The target is thioredoxin from an Actinomycetota bacterium.

Target sequence: MSENISTYTDATFDEQIGSSSVPVVVDFWAEWCGPCKMIAPILEEIADEQAGSLAIAKLNVDDNPDIARRFGVMSIPTMIVFKDGQEAARIVGAKGKSQLLEDFKPFL

Starting nanobody, numbered sequentially along the chain: EVQLVESGGGTVQPGGSLRLSCEVSGTIFSISTYGWDRQAPGKQRELVATITSRGRTHYADSVKGRFAISRDKDKNTVYLEMNNLKPEDTAVYYCDVLYPDYDLGLGIFSWGQGTQVTVSS

In silico complex, binder last:
Amino acid sequence: MSENISTYTDATFDEQIGSSSVPVVVDFWAEWCGPCKMIAPILEEIADEQAGSLAIAKLNVDDNPDIARRFGVMSIPTMIVFKDGQEAARIVGAKGKSQLLEDFKPFL
Amino acid sequence: EVQLVESGGGTVQPGGSLRLSCEVSGTIFSISTYGWDRQAPGKQRELVATITSRGRTHYADSVKGRFAISRDKDKNTVYLEMNNLKPEDTAVYYCDVLYPDYDLGLGIFSWGQGTQVTVSS
Repeated sequence: MSENISTYTDATFDEQIGSSSVPVVVDFWAEWCGPCKMIAPILEEIADEQAGSLAIAKLNVDDNPDIARRFGVMSIPTMIVFKDGQEAARIVGAKGKSQLLEDFKPFL
Repeated sequence: EVQLVESGGGTVQPGGSLRLSCEVSGTIFSISTYGWDRQAPGKQRELVATITSRGRTHYADSVKGRFAISRDKDKNTVYLEMNNLKPEDTAVYYCDVLYPDYDLGLGIFSWGQGTQVTVSS
């Protein structure tokens, strides 16, 4: 996992999301989810390229069941963009790098 | 298509016990994550308990020490043992699952129709 990707948990989510000075993309994933793992290296590339403008975090929904339910996550992978601690967008399903960058552009 | 069928609800007095069952079909039982949520009238649905594919459990603070989630892969059934029931436990209880859907290429959350639990004196 890239140094520029944070791990969020149910216990730390509110503190971590509230302490970010840039928009945060939270990737909801699970170990058994093939499409979740397919986008992981893409998210690492984006996190490295956009460091300082966009933060990327991952939350494992098997180990952390509360936050996914709080935000009504109905499928994985789902990426929720948080701006100023508030949900600003969500992206459902695995996508290629250029598609994800298009989805993230309004927040860069 | 994944189906979840809850049973075992009913009316009990405070301090009583109930066991909820959730029969699961339409997915590979052993690789999915299961849970129980509940919703009381006029309140938001809340997580009660979960059990992961590897057997790790999680409980809401309000039910810790009183409720136990388990599963039996031979019966494709998820259970919620509820003990020392209180009036505030009155709600519709929903079984849920997070499972892989290979046609959609997603992990999907799904839930059943629910079973009523009423705790009244």

All structures and binding effects described here are computed, not measured.

## Design 1: G107Q

G107Q, in the binder's CDR3, is predicted to destabilize the complex severely. The glycine makes a backbone-to-backbone hydrogen bond with target I76, and with glutamine the model finds no reliable binding mode. Such a close approach may leave no room for a side chain.

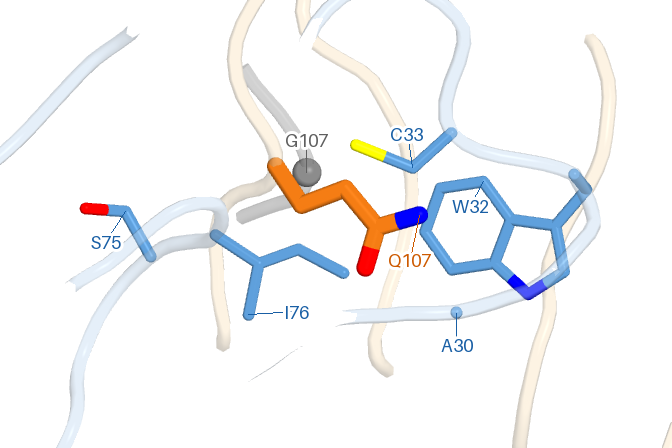
G107Q overlaid on the baseline pose near target W32, S75 and I76, with the old side chain gray, the new one orange and target residues blue. Here and below, any dashes link polar atoms that lie close in one sampled model; the description keeps to bonds found in a majority of the models.

## Design 2: G107A

G107A is also expected to hurt badly. Even a methyl group leaves the pose uncertain, suggesting that the bond to target I76 depends on glycine's tiny size or unusual backbone freedom.

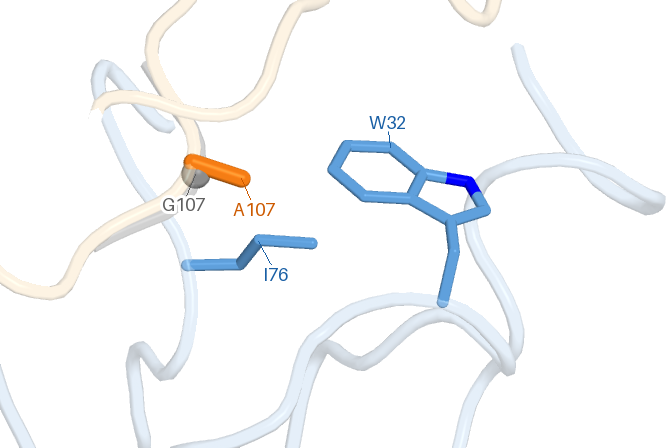
G107A beside target W32 and I76.

## Design 3: G105L

G105L, in CDR3, is superior by the score and becomes the baseline. Leucine only grazes target P35, as glycine did, so the benefit may be indirect. Binder S32 now packs against target W32 and hydrogen-bonds to it and to D62. Meanwhile, binder T52 loses contact with target D62, and binder L98 with target I76.

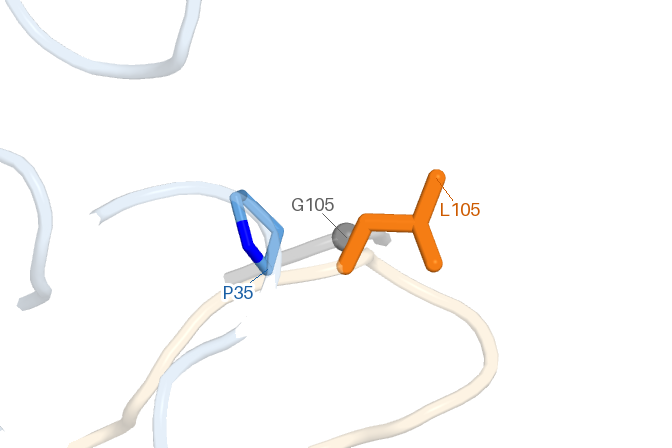
G105L beside target P35.

## Design 4: T50S

The CDR2 substitution T50S is expected to hurt. Threonine rests against target P65, which serine hardly reaches. The missing methyl group probably supplies useful nonpolar contact with the proline ring.

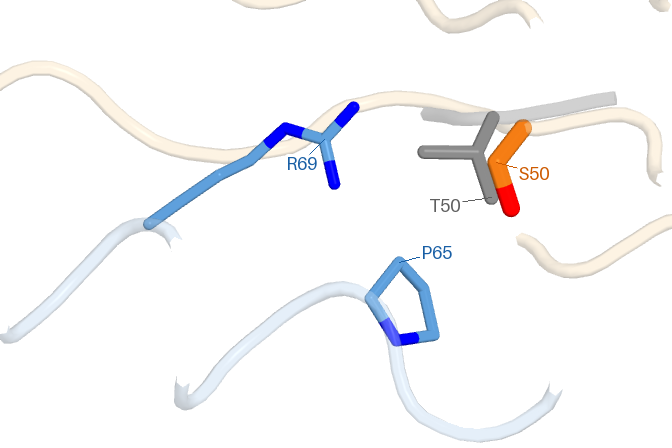
T50S with target P65 and R69.

## Design 5: T33R

T33R, in CDR1, is inferior by the score. Threonine's hydrogen bond to target D62 gives way to packing on that residue and a bond to the V61 backbone. Arginine also brings positive charge close to target R69, a likely source of repulsion. Binder S32 loses its contacts, although T52 regains target D62.

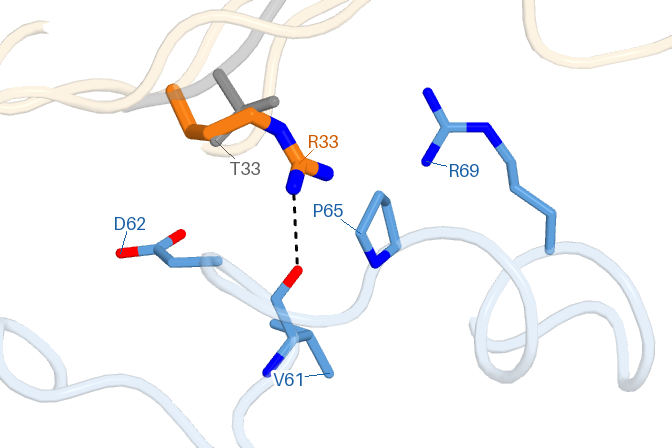
T33R among target V61, D62, P65 and R69.

## Design 6: T50D, H58W, L98Y

Together, T50D and H58W in CDR2 and L98Y in CDR3 are predicted to destabilize the complex strongly. All three keep their packing and add something: D50 a salt bridge to target R69, W58 contact with target D66, and Y98 a hydrogen bond to the target V73 backbone.

Binder S32, however, loses its contacts. Crowding or the cost of burying polar groups might outweigh the additions, but no single substitution can be blamed.

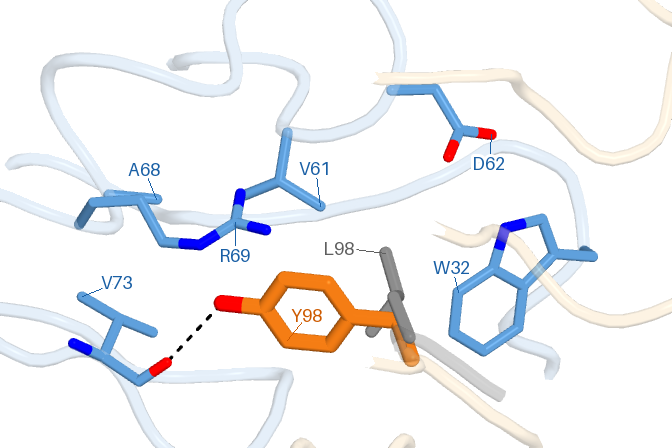
L98Y with target W32, R69 and V73.

## Design 7: R56Y, P100F, G107V

Combining R56Y in CDR2 with P100F and G107V in CDR3 is far inferior by the score, and no dependable pose emerges. In the baseline, R56 forms a salt bridge with target D63 and P100 lies against target W32. Either loss could matter, though replacing G107 may be enough, judging from the single substitutions.

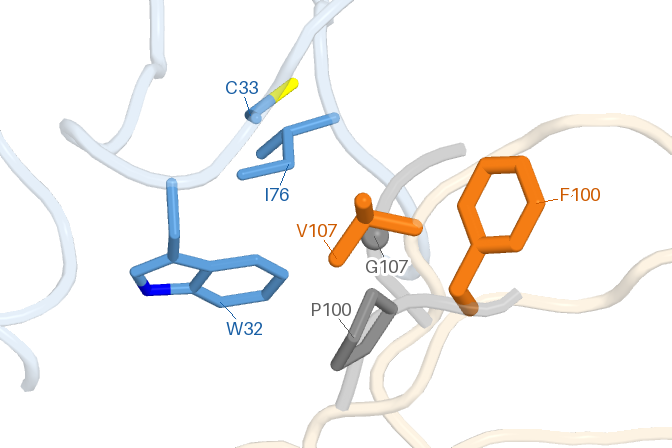
G107V and P100F near target W32, C33 and I76.

## Design 8: S32N, L105D, F109T

S32N, L105D and F109T are expected to hurt greatly, leaving the binder's placement unresolved. The baseline's F109, in CDR3, packs against target V61, R69, V73 and M74 and pairs its backbone with M74. Threonine probably cannot fill that space. The design also alters the serine bonded to target W32 and D62 and adds a charge near target P35, so the cause is unclear.

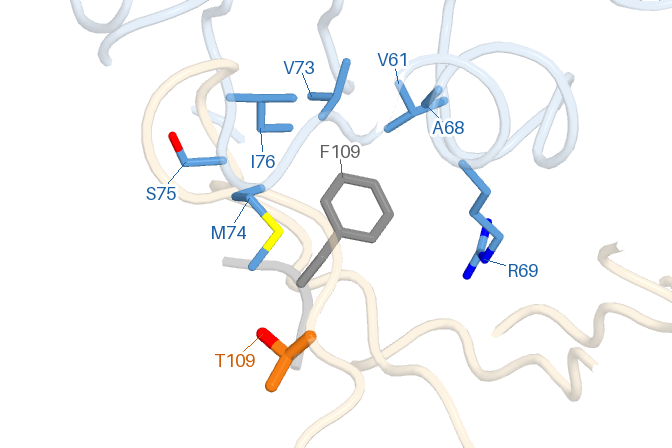
F109T overlaid on the baseline pose near target V61, R69, V73 and M74.

## Design 9: P100F, L105R, I108G

A large destabilization is predicted for the CDR3 trio P100F, L105R and I108G, again without a credible pose. Binder P100 packs on target W32, while L105 only brushes target P35, and I108 only brushes M74 and S75. Swapping out a rigid proline and introducing a flexible glycine may disrupt the loop's shape.

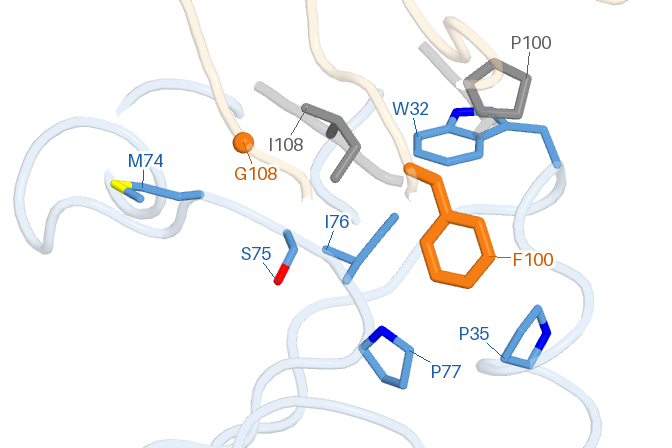
P100F and I108G with target W32, M74 and S75.

## Design 10: L106E

L106E, in CDR3, is expected to hurt considerably. Leucine packs against target S75, whereas glutamate hydrogen-bonds to it, and binder F109 gains contact with target A68. With target I76, P77 and V92 nearby, the site is fairly nonpolar. One hydrogen bond probably cannot repay the cost of stripping water from a carboxylate.

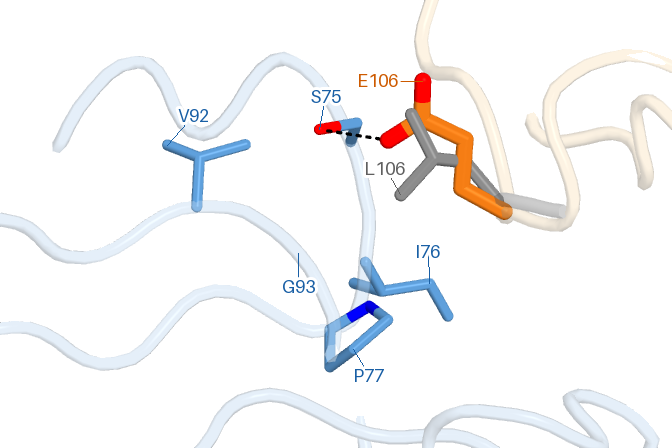
L106E among target S75, I76, P77 and V92.

## Design 11: Y99L, F109R

The CDR3 pair Y99L and F109R is much inferior by the score and yields no trustworthy pose. Binder Y99 has only marginal contact with target W32. F109R is the more obvious suspect, since it replaces a well-packed ring with a positive charge near target R69, but it is not tested alone.

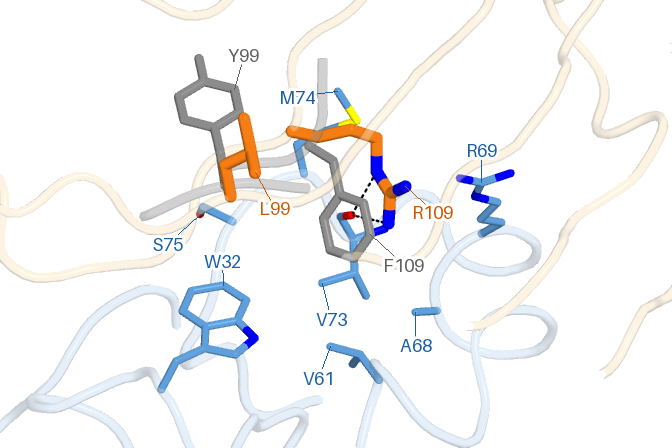
F109R and Y99L with target W32, R69, V73 and M74.

## Design 12: D96Q, L98Q, G107S

D96Q, L98Q and G107S are predicted to destabilize the complex sharply, and the pose becomes uncertain. These CDR3 substitutions remove the charge that pairs with target R69, make a contact with target W32 polar, and add a side chain beside target I76. Any of them could contribute.

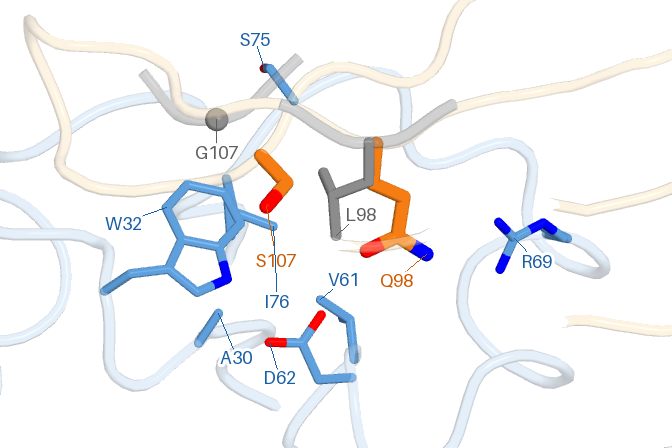
G107S and L98Q overlaid on the baseline pose near target W32 and I76.

## Design 13: Y99F

Y99F is expected to hurt. Both rings only skim target W32, yet binder S32 loses its contacts with target W32 and D62, while T52 returns to D62. The tyrosine hydroxyl may help position the binder's loops, though the direct contacts do not show how.

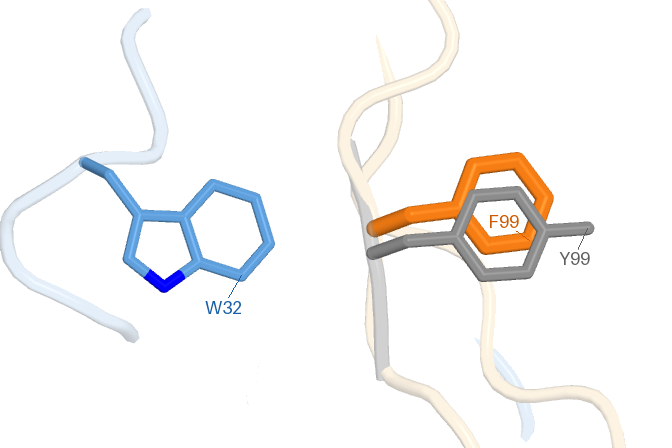
Y99F beside target W32.

## Design 14: I108V, F109Y

I108V with F109Y is predicted to stabilize the complex, and both carry forward into the baseline. Valine, like isoleucine, sits at the fringe of target M74 and S75. Tyrosine keeps the packing on target V73 and M74 and the backbone bond to M74, but gives up V61 and R69. Elsewhere, binder H58 gains a hydrogen bond to target D66.

Both substitutions preserve the character of the side chain, and neither can be credited separately.

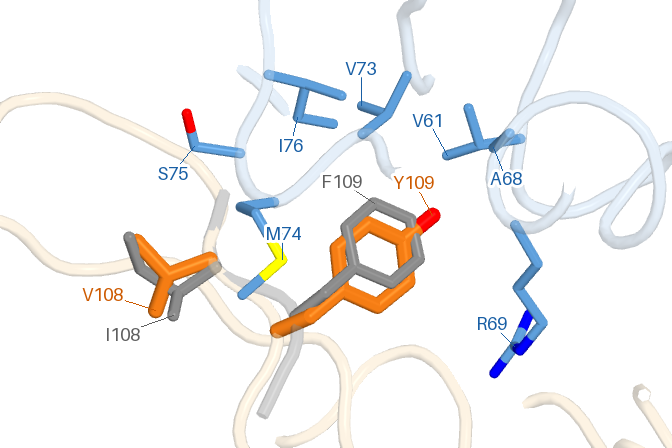
F109Y and I108V with target V73, M74 and S75.

## Design 15: V108A

V108A is far inferior by the score, although alanine and valine both make little contact with target M74 and S75. Binder S32 loses its contacts, while T52 and L98 regain target D62 and I76, respectively. This rearrangement suggests that a branched side chain at 108 supports the shape of CDR3.

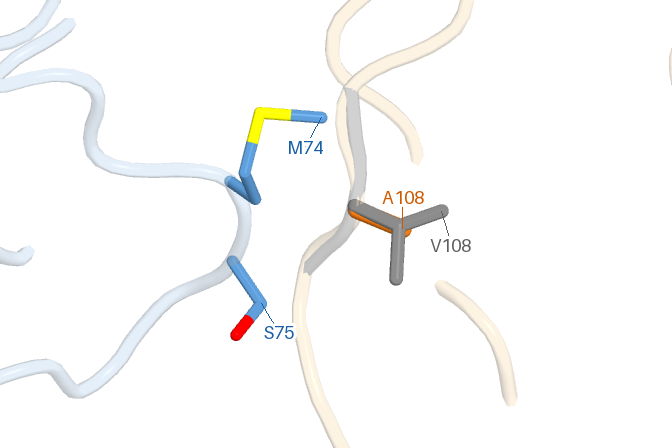
V108A beside target M74 and S75.

## Design 16: H58Y

H58Y leaves the score essentially unchanged, so the baseline keeps histidine. Tyrosine still packs on target P65 but loses both the packing and the hydrogen bond with D66. That bond appears dispensable, at least when another ring covers the proline.

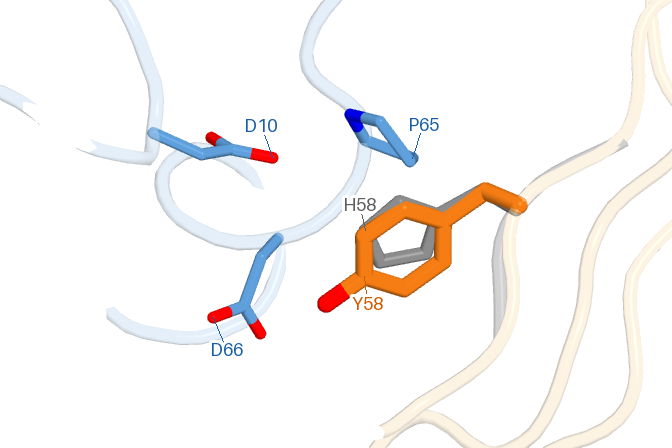
H58Y with target D10, P65 and D66.

## Design 17: L98D, Y99N, G107S

L98D, Y99N and G107S are expected to hurt severely, with no convincing pose. Two large side chains near target W32 become smaller and polar, and the glycine bonded to target I76 is replaced. Their effects cannot be separated, but the outcome matches every other design lacking G107.

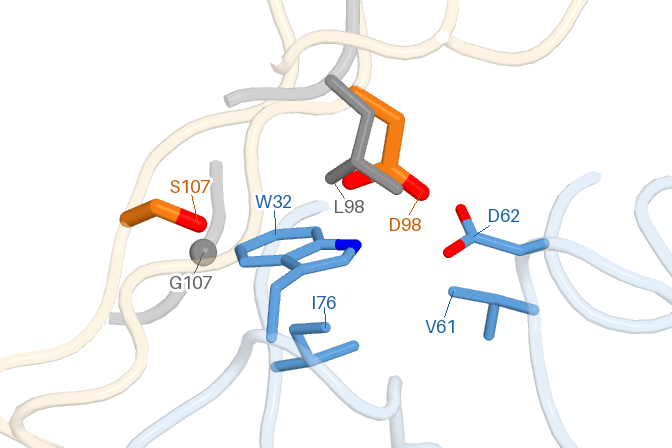
G107S and L98D overlaid on the baseline pose near target W32, D62 and I76.

## Design 18: S32K, D101N, L105N

S32K, D101N and L105N together are superior by the score and enter the baseline. Lysine keeps the packing on target W32 but lacks serine's hydrogen bonds to W32 and D62, so those bonds are not essential. N105 packs on target P35, which leucine only grazed. Position 101, in CDR3, has no persistent target contact before or after.

The binder also becomes more positive, which may suit the acidic patch at target D62 and D63. Which substitution matters most is unresolved.

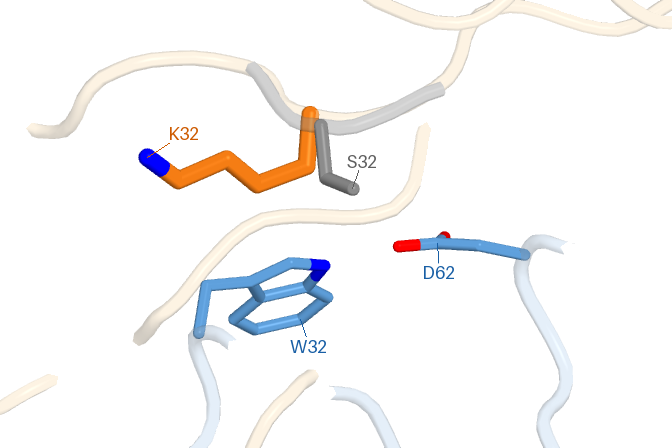
S32K with target W32 and D62.

## What the predictions favor

Design 18 is the best overall, with a confidently modelled interface and a score far superior to the start. It carries S32K, D101N, G105N, I108V and F109Y.

Final sequence: EVQLVESGGGTVQPGGSLRLSCEVSGTIFSIKTYGWDRQAPGKQRELVATITSRGRTHYADSVKGRFAISRDKDKNTVYLEMNNLKPEDTAVYYCDVLYPNYDLNLGVYSWGQGTQVTVSS

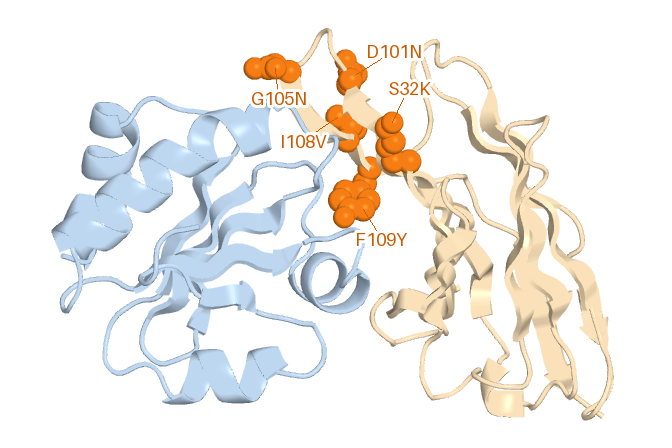
The final complex, with the target pale blue, the binder pale orange and side chains that differ from the start as orange spheres.

The predictions favor a CDR3 that pairs its backbone with target M74 and I76. That calls for glycine at binder 107, nonpolar leucine at 106, a branched side chain at 108, and an aromatic ring at 109 against target V73 and M74. Binder W111 also covers M74.

The best design surrounds target W32 with binder K32, L98 and P100, and does better with tyrosine than phenylalanine at nearby 99. Target P65 is covered by binder L47, threonine at 50, and a ring at 58, where histidine and tyrosine fare alike. Binder D37 and D96 form salt bridges with target R69, R56 pairs with target D63, and T33 hydrogen-bonds to target D62, though most of these polar contacts are not tested individually.

The predictions argue against any side chain at binder 107, a negative charge at 106, trimming 50 or 108 to serine or alanine respectively, and positive charge close to target R69. An added hydrogen bond or salt bridge is no guarantee of better predicted binding.